# Designing a minibinder against a haloarchaeal PAS domain protein

The target is a PAS domain S-box-containing protein from Halopenitus malekzadehii.

Target sequence: MADSPDGNTPERDDDLFRSLVDRAAVGLFIIDPETGQILDANDRVCEWLGYAKEEVRDMTIFDCQTTFSRPPEWQTFVRRVRDEGGVEIENEIRTDTGSTLPVEGSISVASVDGTEYVVAIPRRVADRDG

Starting binder sequence: MKFSKEEKEVLELLVKFYEEKDPEKRQELIKEIKKKIEKSKEIKKNKFFYLFLMGLANAKNPEKYHPELLELAKEFVKQ

In silico complex, binder last:
Amino acid sequence: MADSPDGNTPERDDDLFRSLVDRAAVGLFIIDPETGQILDANDRVCEWLGYAKEEVRDMTIFDCQTTFSRPPEWQTFVRRVRDEGGVEIENEIRTDTGSTLPVEGSISVASVDGTEYVVAIPRRVADRDG
Amino acid sequence: MKFSKEEKEVLELLVKFYEEKDPEKRQELIKEIKKKIEKSKEIKKNKFFYLFLMGLANAKNPEKYHPELLELAKEFVKQ
């Protein structure tokens, strides 16, 4: 049995982009268009939610935002997103403490290898009650 | 530690798309962006990156929702 080689820093070209997205001020969710299951998320939105990334991947959107409560509502909205080629919505993110954070989201669909995904790019809305 | 040539080319097109105001030219740029993303074996290997690029290409008002990503993409194109 040979020992593992000491040069174990893999090339991470695909992770370079994840690092870019994690540095941005916007969130990113990849969501199942039928179920609302969160399939992936960047570090920024996990920070807003107060959950670890693996916890977020066990959640649905119904756990973490206030606009959609059930899968049929989500599915109806996704149909609209397909028809319009993308939509912008106002929403609120529900955090792990129960507080809410207002966001604006750009929501669209995209397919990879015949599988459709919802791509949500929320940004926090600056406090304007001045 | 930098984007590949293919990734830079897509980012350059996204910058042009976000700055273009003519609806017809925006549609041509979206079409070109999507085609170039779909042709790239390297971009499609990274599903997270591919879906993010498609999300940016589909955004209605990208400067309103993603100003930091647009500025960051411009910085990476310069490199």

Every structure here was modeled, and every binding outcome is a prediction from those models rather than a measurement.

## The binder's fourth helix and its flanks

Trial 1, Q27→K/L56→I, was predicted to improve binding. Binder position 27 made no steady contact with either side chain. On helix 4, L56 had only grazed target I121, whereas isoleucine packed against it. A better hydrophobic fit may have helped, though neither change was tested alone. Both entered the parent sequence, the best design so far.

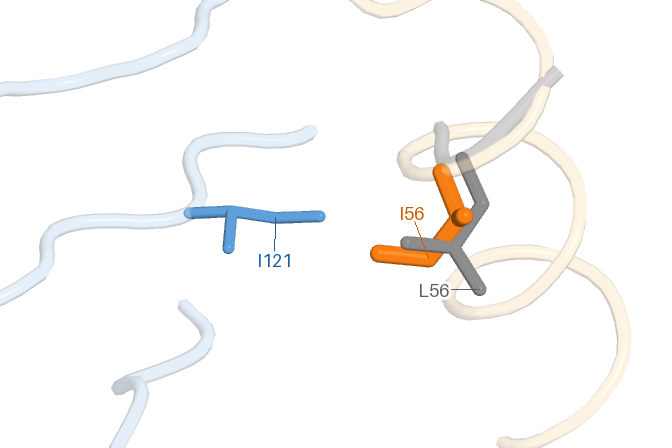
Binder L56→I beside target I121, with the old side chain gray, the new one orange and target residues blue. These views use one predicted model apiece and draw its polar contacts as dashes; a bond that most other predictions lack is treated as absent in the text.

Trial 2 combined F52→G/N58→F/Y65→L/L72→K and scored far below the parent sequence. Glycine gave up the packing of binder F52 on target V21 and L28, and F58 lost asparagine's hydrogen bond to the backbone of target V109. Binder Y65 had lain against target V26, S106, I121 and R123, but leucine kept little of this contact. K72 brought a positive charge against target R23. The pose shifted, plausibly because two aromatic supports went at once.

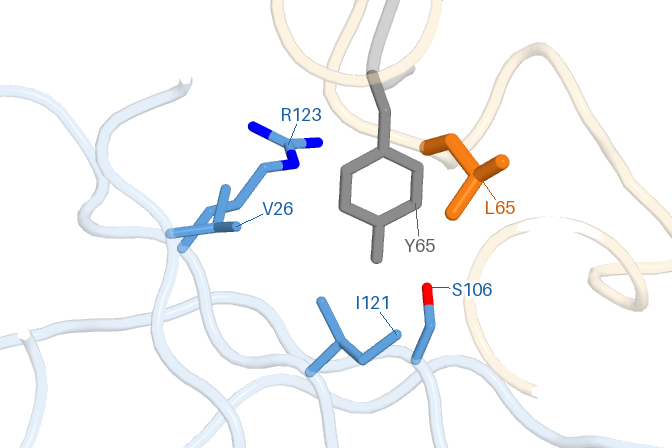
Binder Y65→L with target V26, S106, I121 and R123.

In trial 3, N46→L/M54→E gave a predicted loss. Binder position 46 still touched target F17, and position 54 still touched target A110. Glutamate, however, put a charge against a small nonpolar side chain, a likely cost. Binder N61 also lost its hydrogen bond to target E88.

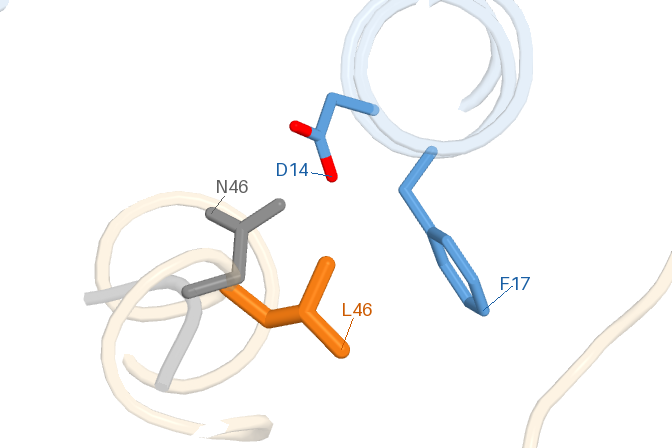
Binder N46→L with target D14 and F17.

Trial 4, F49→W/M54→A/N58→L/K60→R, was predicted to impair binding severely. Binder W49 added contact with target V21, L58 traded a hydrogen bond for packing on target S108, and R60 bonded to the backbone of target E84 and G86. But alanine scarcely reached target A110, and binder F48 lost target I30 and A41. The new contacts apparently could not offset the thinner packing along helix 4.

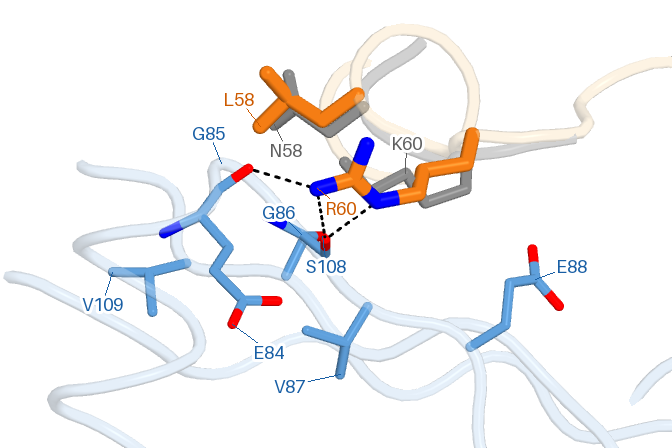
Binder K60→R and N58→L near target E84, G86, E88, S108 and V109.

With K47→Y/E68→L, trial 5 scored below the parent sequence. Binder position 47 exchanged packing on target V112 for a hydrogen bond to target D40, and position 68 moved from target A25 to A24. Binder I56 lost target I121. An exposed hydrogen bond competes with water, so it may have been poor compensation.

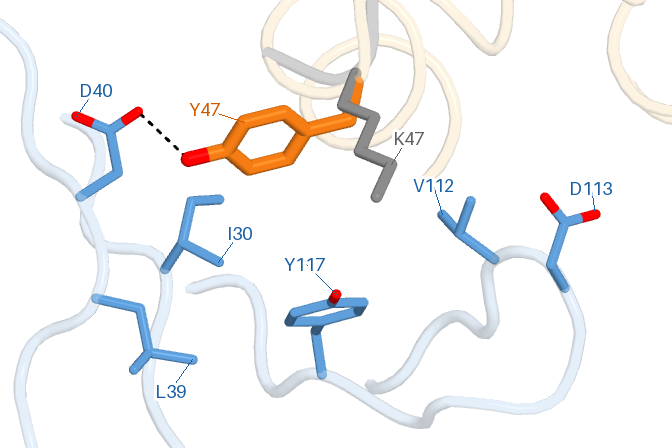
Binder K47→Y near target D40, V112 and Y117.

## The target's helical face

Trial 6 introduced L11→M/F48→Y/N58→L/F76→V, for a predicted gain. Binder L11 had hardly reached target L20, while M11 packed on target F17, and position 76 also switched from that leucine to F17. Binder Y48 joined them on this ring, keeping target R18, V21, L28 and D40 but releasing I30, A41 and N42. L58 again packed on target S108. Fuller burial of the target's F17 was a plausible benefit, and all four changes were carried forward.

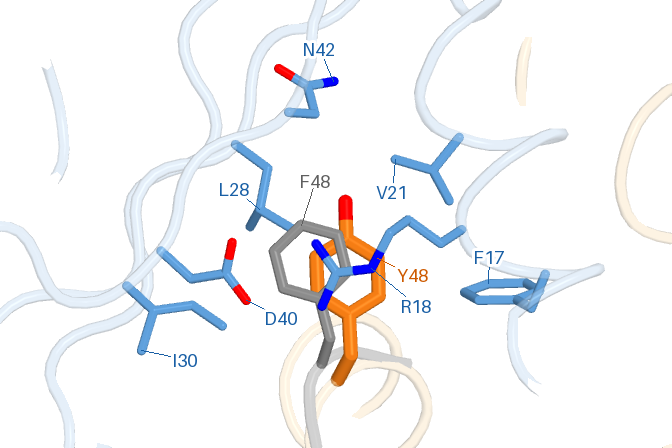
Binder F48→Y among target F17, R18, V21, L28, I30, D40 and N42.

Trial 7 reversed two of them, M11→L/V76→F, and was predicted to impair binding. Binder L11 made no steady contact, F76 returned to target L20, and Y48 and F52 also left target F17. This supported a contribution from M11 and V76 as a pair, without separating them.

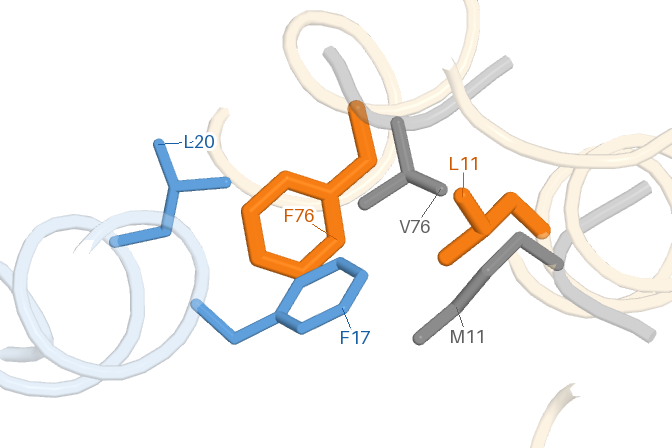
Binder V76→F and M11→L with target F17 and L20.

A large predicted loss followed L58→Y/L72→R in trial 8. Binder Y58 only brushed target S108, where leucine had packed. Binder L72 had covered target L20 and V21, whereas arginine lost V21 and approached target R23. Charge repulsion may have contributed, as it may have with K72 in trial 2.

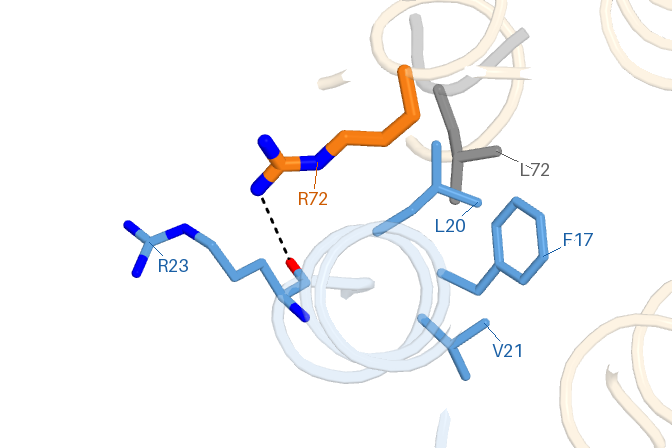
Binder L72→R with target F17, L20, V21 and R23.

## The binder loop beside the target's strands

Trial 9, A59→P/K64→R, scored below the parent sequence. Binder position 59 had little contact before or after. R64 kept lysine's salt bridges to target E88 and E104 but came close to target R123. That repulsion, or proline's restriction of the loop backbone, could explain the result.

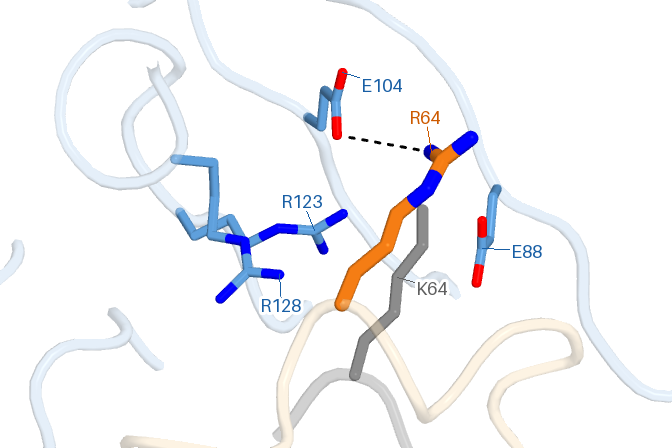
Binder K64→R with target E88, E104, R123 and R128.

For L58→H/K60→M, trial 10 predicted essentially no change. Binder H58 kept the packing on target S108 and added a hydrogen bond to the backbone of target G85, while M60 lost lysine's contact with target E88. These effects may have cancelled or simply been small. The parent sequence was retained.

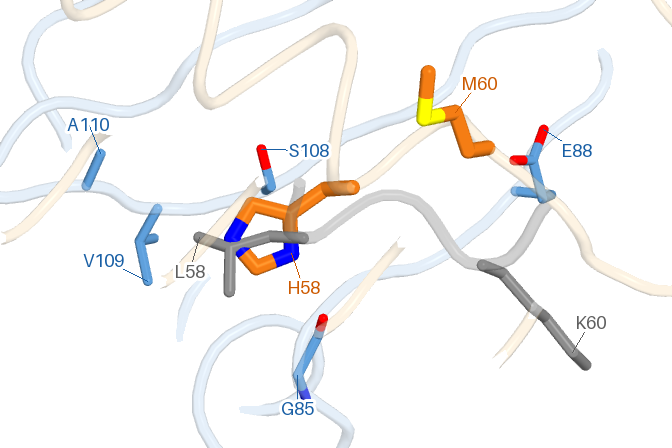
Binder L58→H and K60→M near target G85, E88 and S108.

## The hydrophobic center

In trial 11, I37→L/F52→I was predicted to improve binding. Binder position 37 stayed out of contact, and I52 packed on target F17, V21 and L28 just as phenylalanine had. Nearby, binder Y48 regained target I30, L51 exchanged target V119 for V112, and the G55 backbone bonded to target S108. Helix 4 may have seated differently, but the contacts did not single out a cause. Both changes joined the parent sequence.

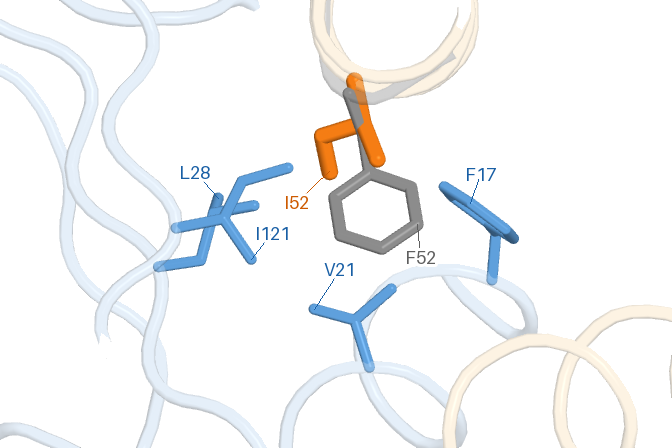
Binder F52→I with target F17, V21, L28 and I121.

Trial 12, M1→S/V15→L/I52→F/L58→D, produced a predicted loss. Binder positions 1 and 15 made no steady contacts. F52 touched target V26 instead of F17, and D58 lay on target S108, whereas leucine in this parent had packed on A110. Binder M54 lost target A110 too, so uncovering this nonpolar spot may have mattered.

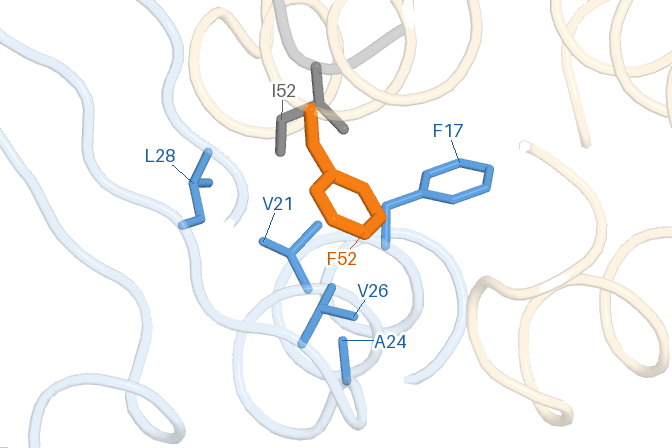
Binder I52→F with target F17, V21, A24, V26 and L28.

Trial 13 made L53→M/H66→G and scored about level with the parent sequence, which was kept. Binder L53 had only skimmed target F17, and methionine made no steady contact. Neither residue at binder position 66 engaged the target, consistent with this tolerance.

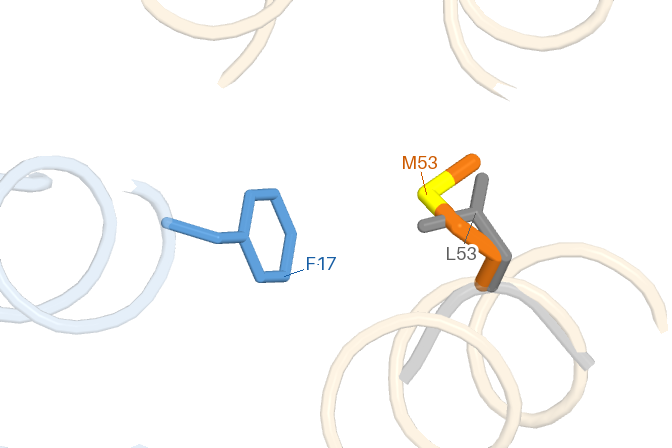
Binder L53→M near target F17.

N46→T/Y50→T, in trial 14, brought a large predicted loss. Binder N46 had lacked steady contacts in this parent, while Y50 had packed on target V112. The variant could not be placed confidently, so its contacts were unknown. Losing the ring, or putting helix-disfavoring threonine near the start of helix 4, might have been responsible.

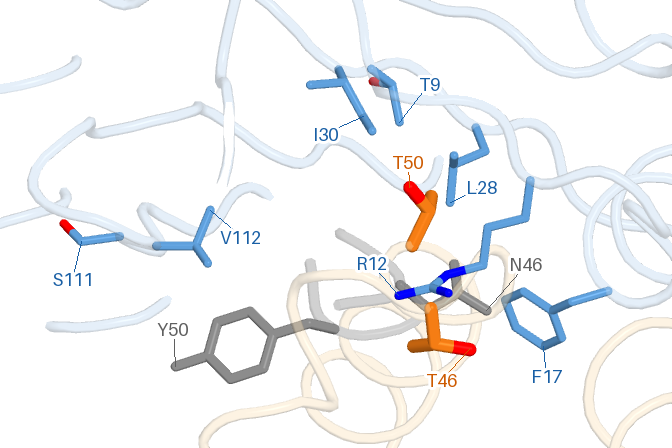
Binder Y50→T and N46→T, overlaid on the earlier design's pose, near target F17, S111 and V112.

## The rims of the interface

Trial 15, E42→W/K44→N/K60→Q/Y65→Q, scored far below the parent sequence. Binder E42 and K60 had made little or no contact, and K44 had packed on target V112. Binder Y65 had hydrogen-bonded to the backbone of target S106 and I121 while packing on both and on R123. Its removal was a likely cost, but no reliable pose emerged to check this.

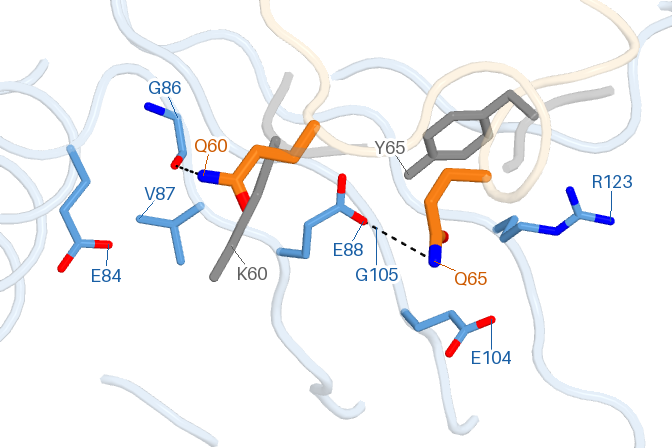
Binder Y65→Q and K60→Q near target G86, E88, E104 and R123.

In trial 16, E42→W/N46→A/L58→R/Y65→W was predicted to impair binding greatly. Binder W42 and A46 gained contact with target F17, while R58 left target A110. W65 packed broadly and bonded to target E88, but lost tyrosine's backbone hydrogen bonds, and the pose shifted. Aromatic bulk alone apparently did not reproduce tyrosine's fit, although the accompanying changes left this uncertain.

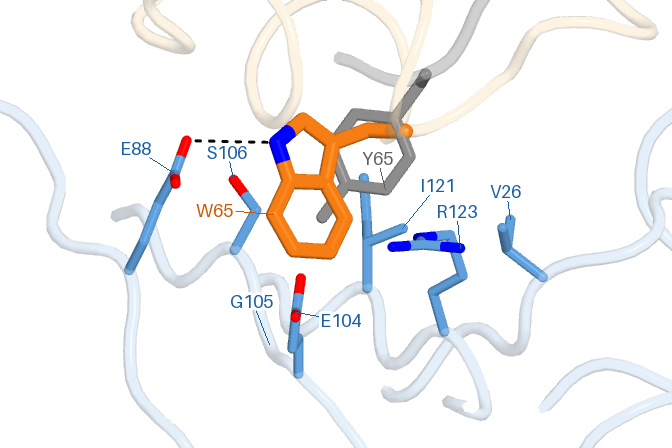
Binder Y65→W with target E88, E104, S106, I121 and R123.

## Packing between the target's helix and strands

Trial 17 combined L51→F/I52→V/E68→M/L69→M, with a predicted loss. Binder F51 traded target A110 for V119, V52 kept isoleucine's partners, and position 69 went from marginal contact to none. M68 could not keep glutamate's salt bridge to target R123, and binder Y48 lost target I30 and D40. Either the missing charge pair or the altered core fit could have been the cause.

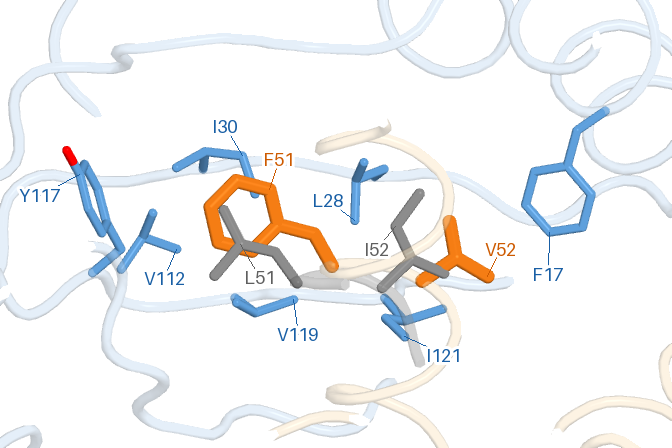
Binder L51→F and I52→V near target F17, L28, I30, V112, Y117 and V119.

Trial 18, I52→F/L53→M, left predicted binding about unchanged, and the parent sequence stayed. Binder F52 kept target F17, V21 and L28 and added I121, while M53 again made no steady contact. Position 52 thus seemed to accept either residue, which cautioned against crediting isoleucine alone in trial 11 or blaming phenylalanine alone in trial 12.

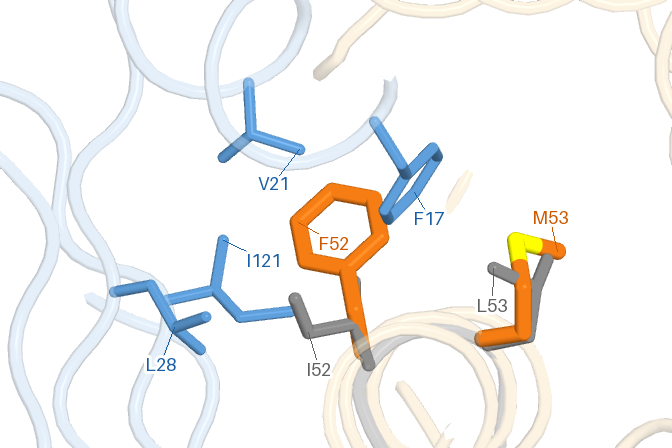
Binder I52→F and L53→M with target F17, V21, L28 and I121.

## The complex and the target's preferences

The best design came from trial 11. It carried L11→M/Q27→K/I37→L/F48→Y/F52→I/L56→I/N58→L/F76→V and scored far above the starting binder, with a confidently predicted interface.

Final binder sequence: MKFSKEEKEVMELLVKFYEEKDPEKRKELIKEIKKKLEKSKEIKKNKYFYLILMGIALAKNPEKYHPELLELAKEVVKQ

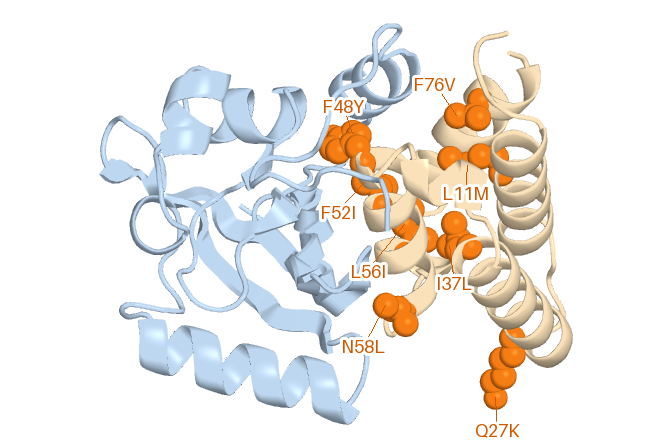
The final complex, with the target pale blue, the binder pale orange and side chains that differ from the start as orange spheres.

The predictions favored nonpolar cover over the target's F17, L20, V21 and L28, supplied by binder F3, M11, Y48, F49, I52, L72 and V76. Position 52 suited a substantial hydrophobic side chain, either isoleucine or phenylalanine. Binder Y50, L51, M54 and L58 extended this cover across target I30, A110, V112 and Y117, with histidine also tolerated at 58.

At the polar rim, the models favored binder Y65 for its packing and its hydrogen bonds to the target backbone, K64 against target E88 and E104, and E68 against target R123. Because changes came in groups, the warnings remain inferences: avoid shrinking binder positions 50, 52 or 54, replacing Y65, charging 54 or 58, and placing a positive charge at 72 beside target R23.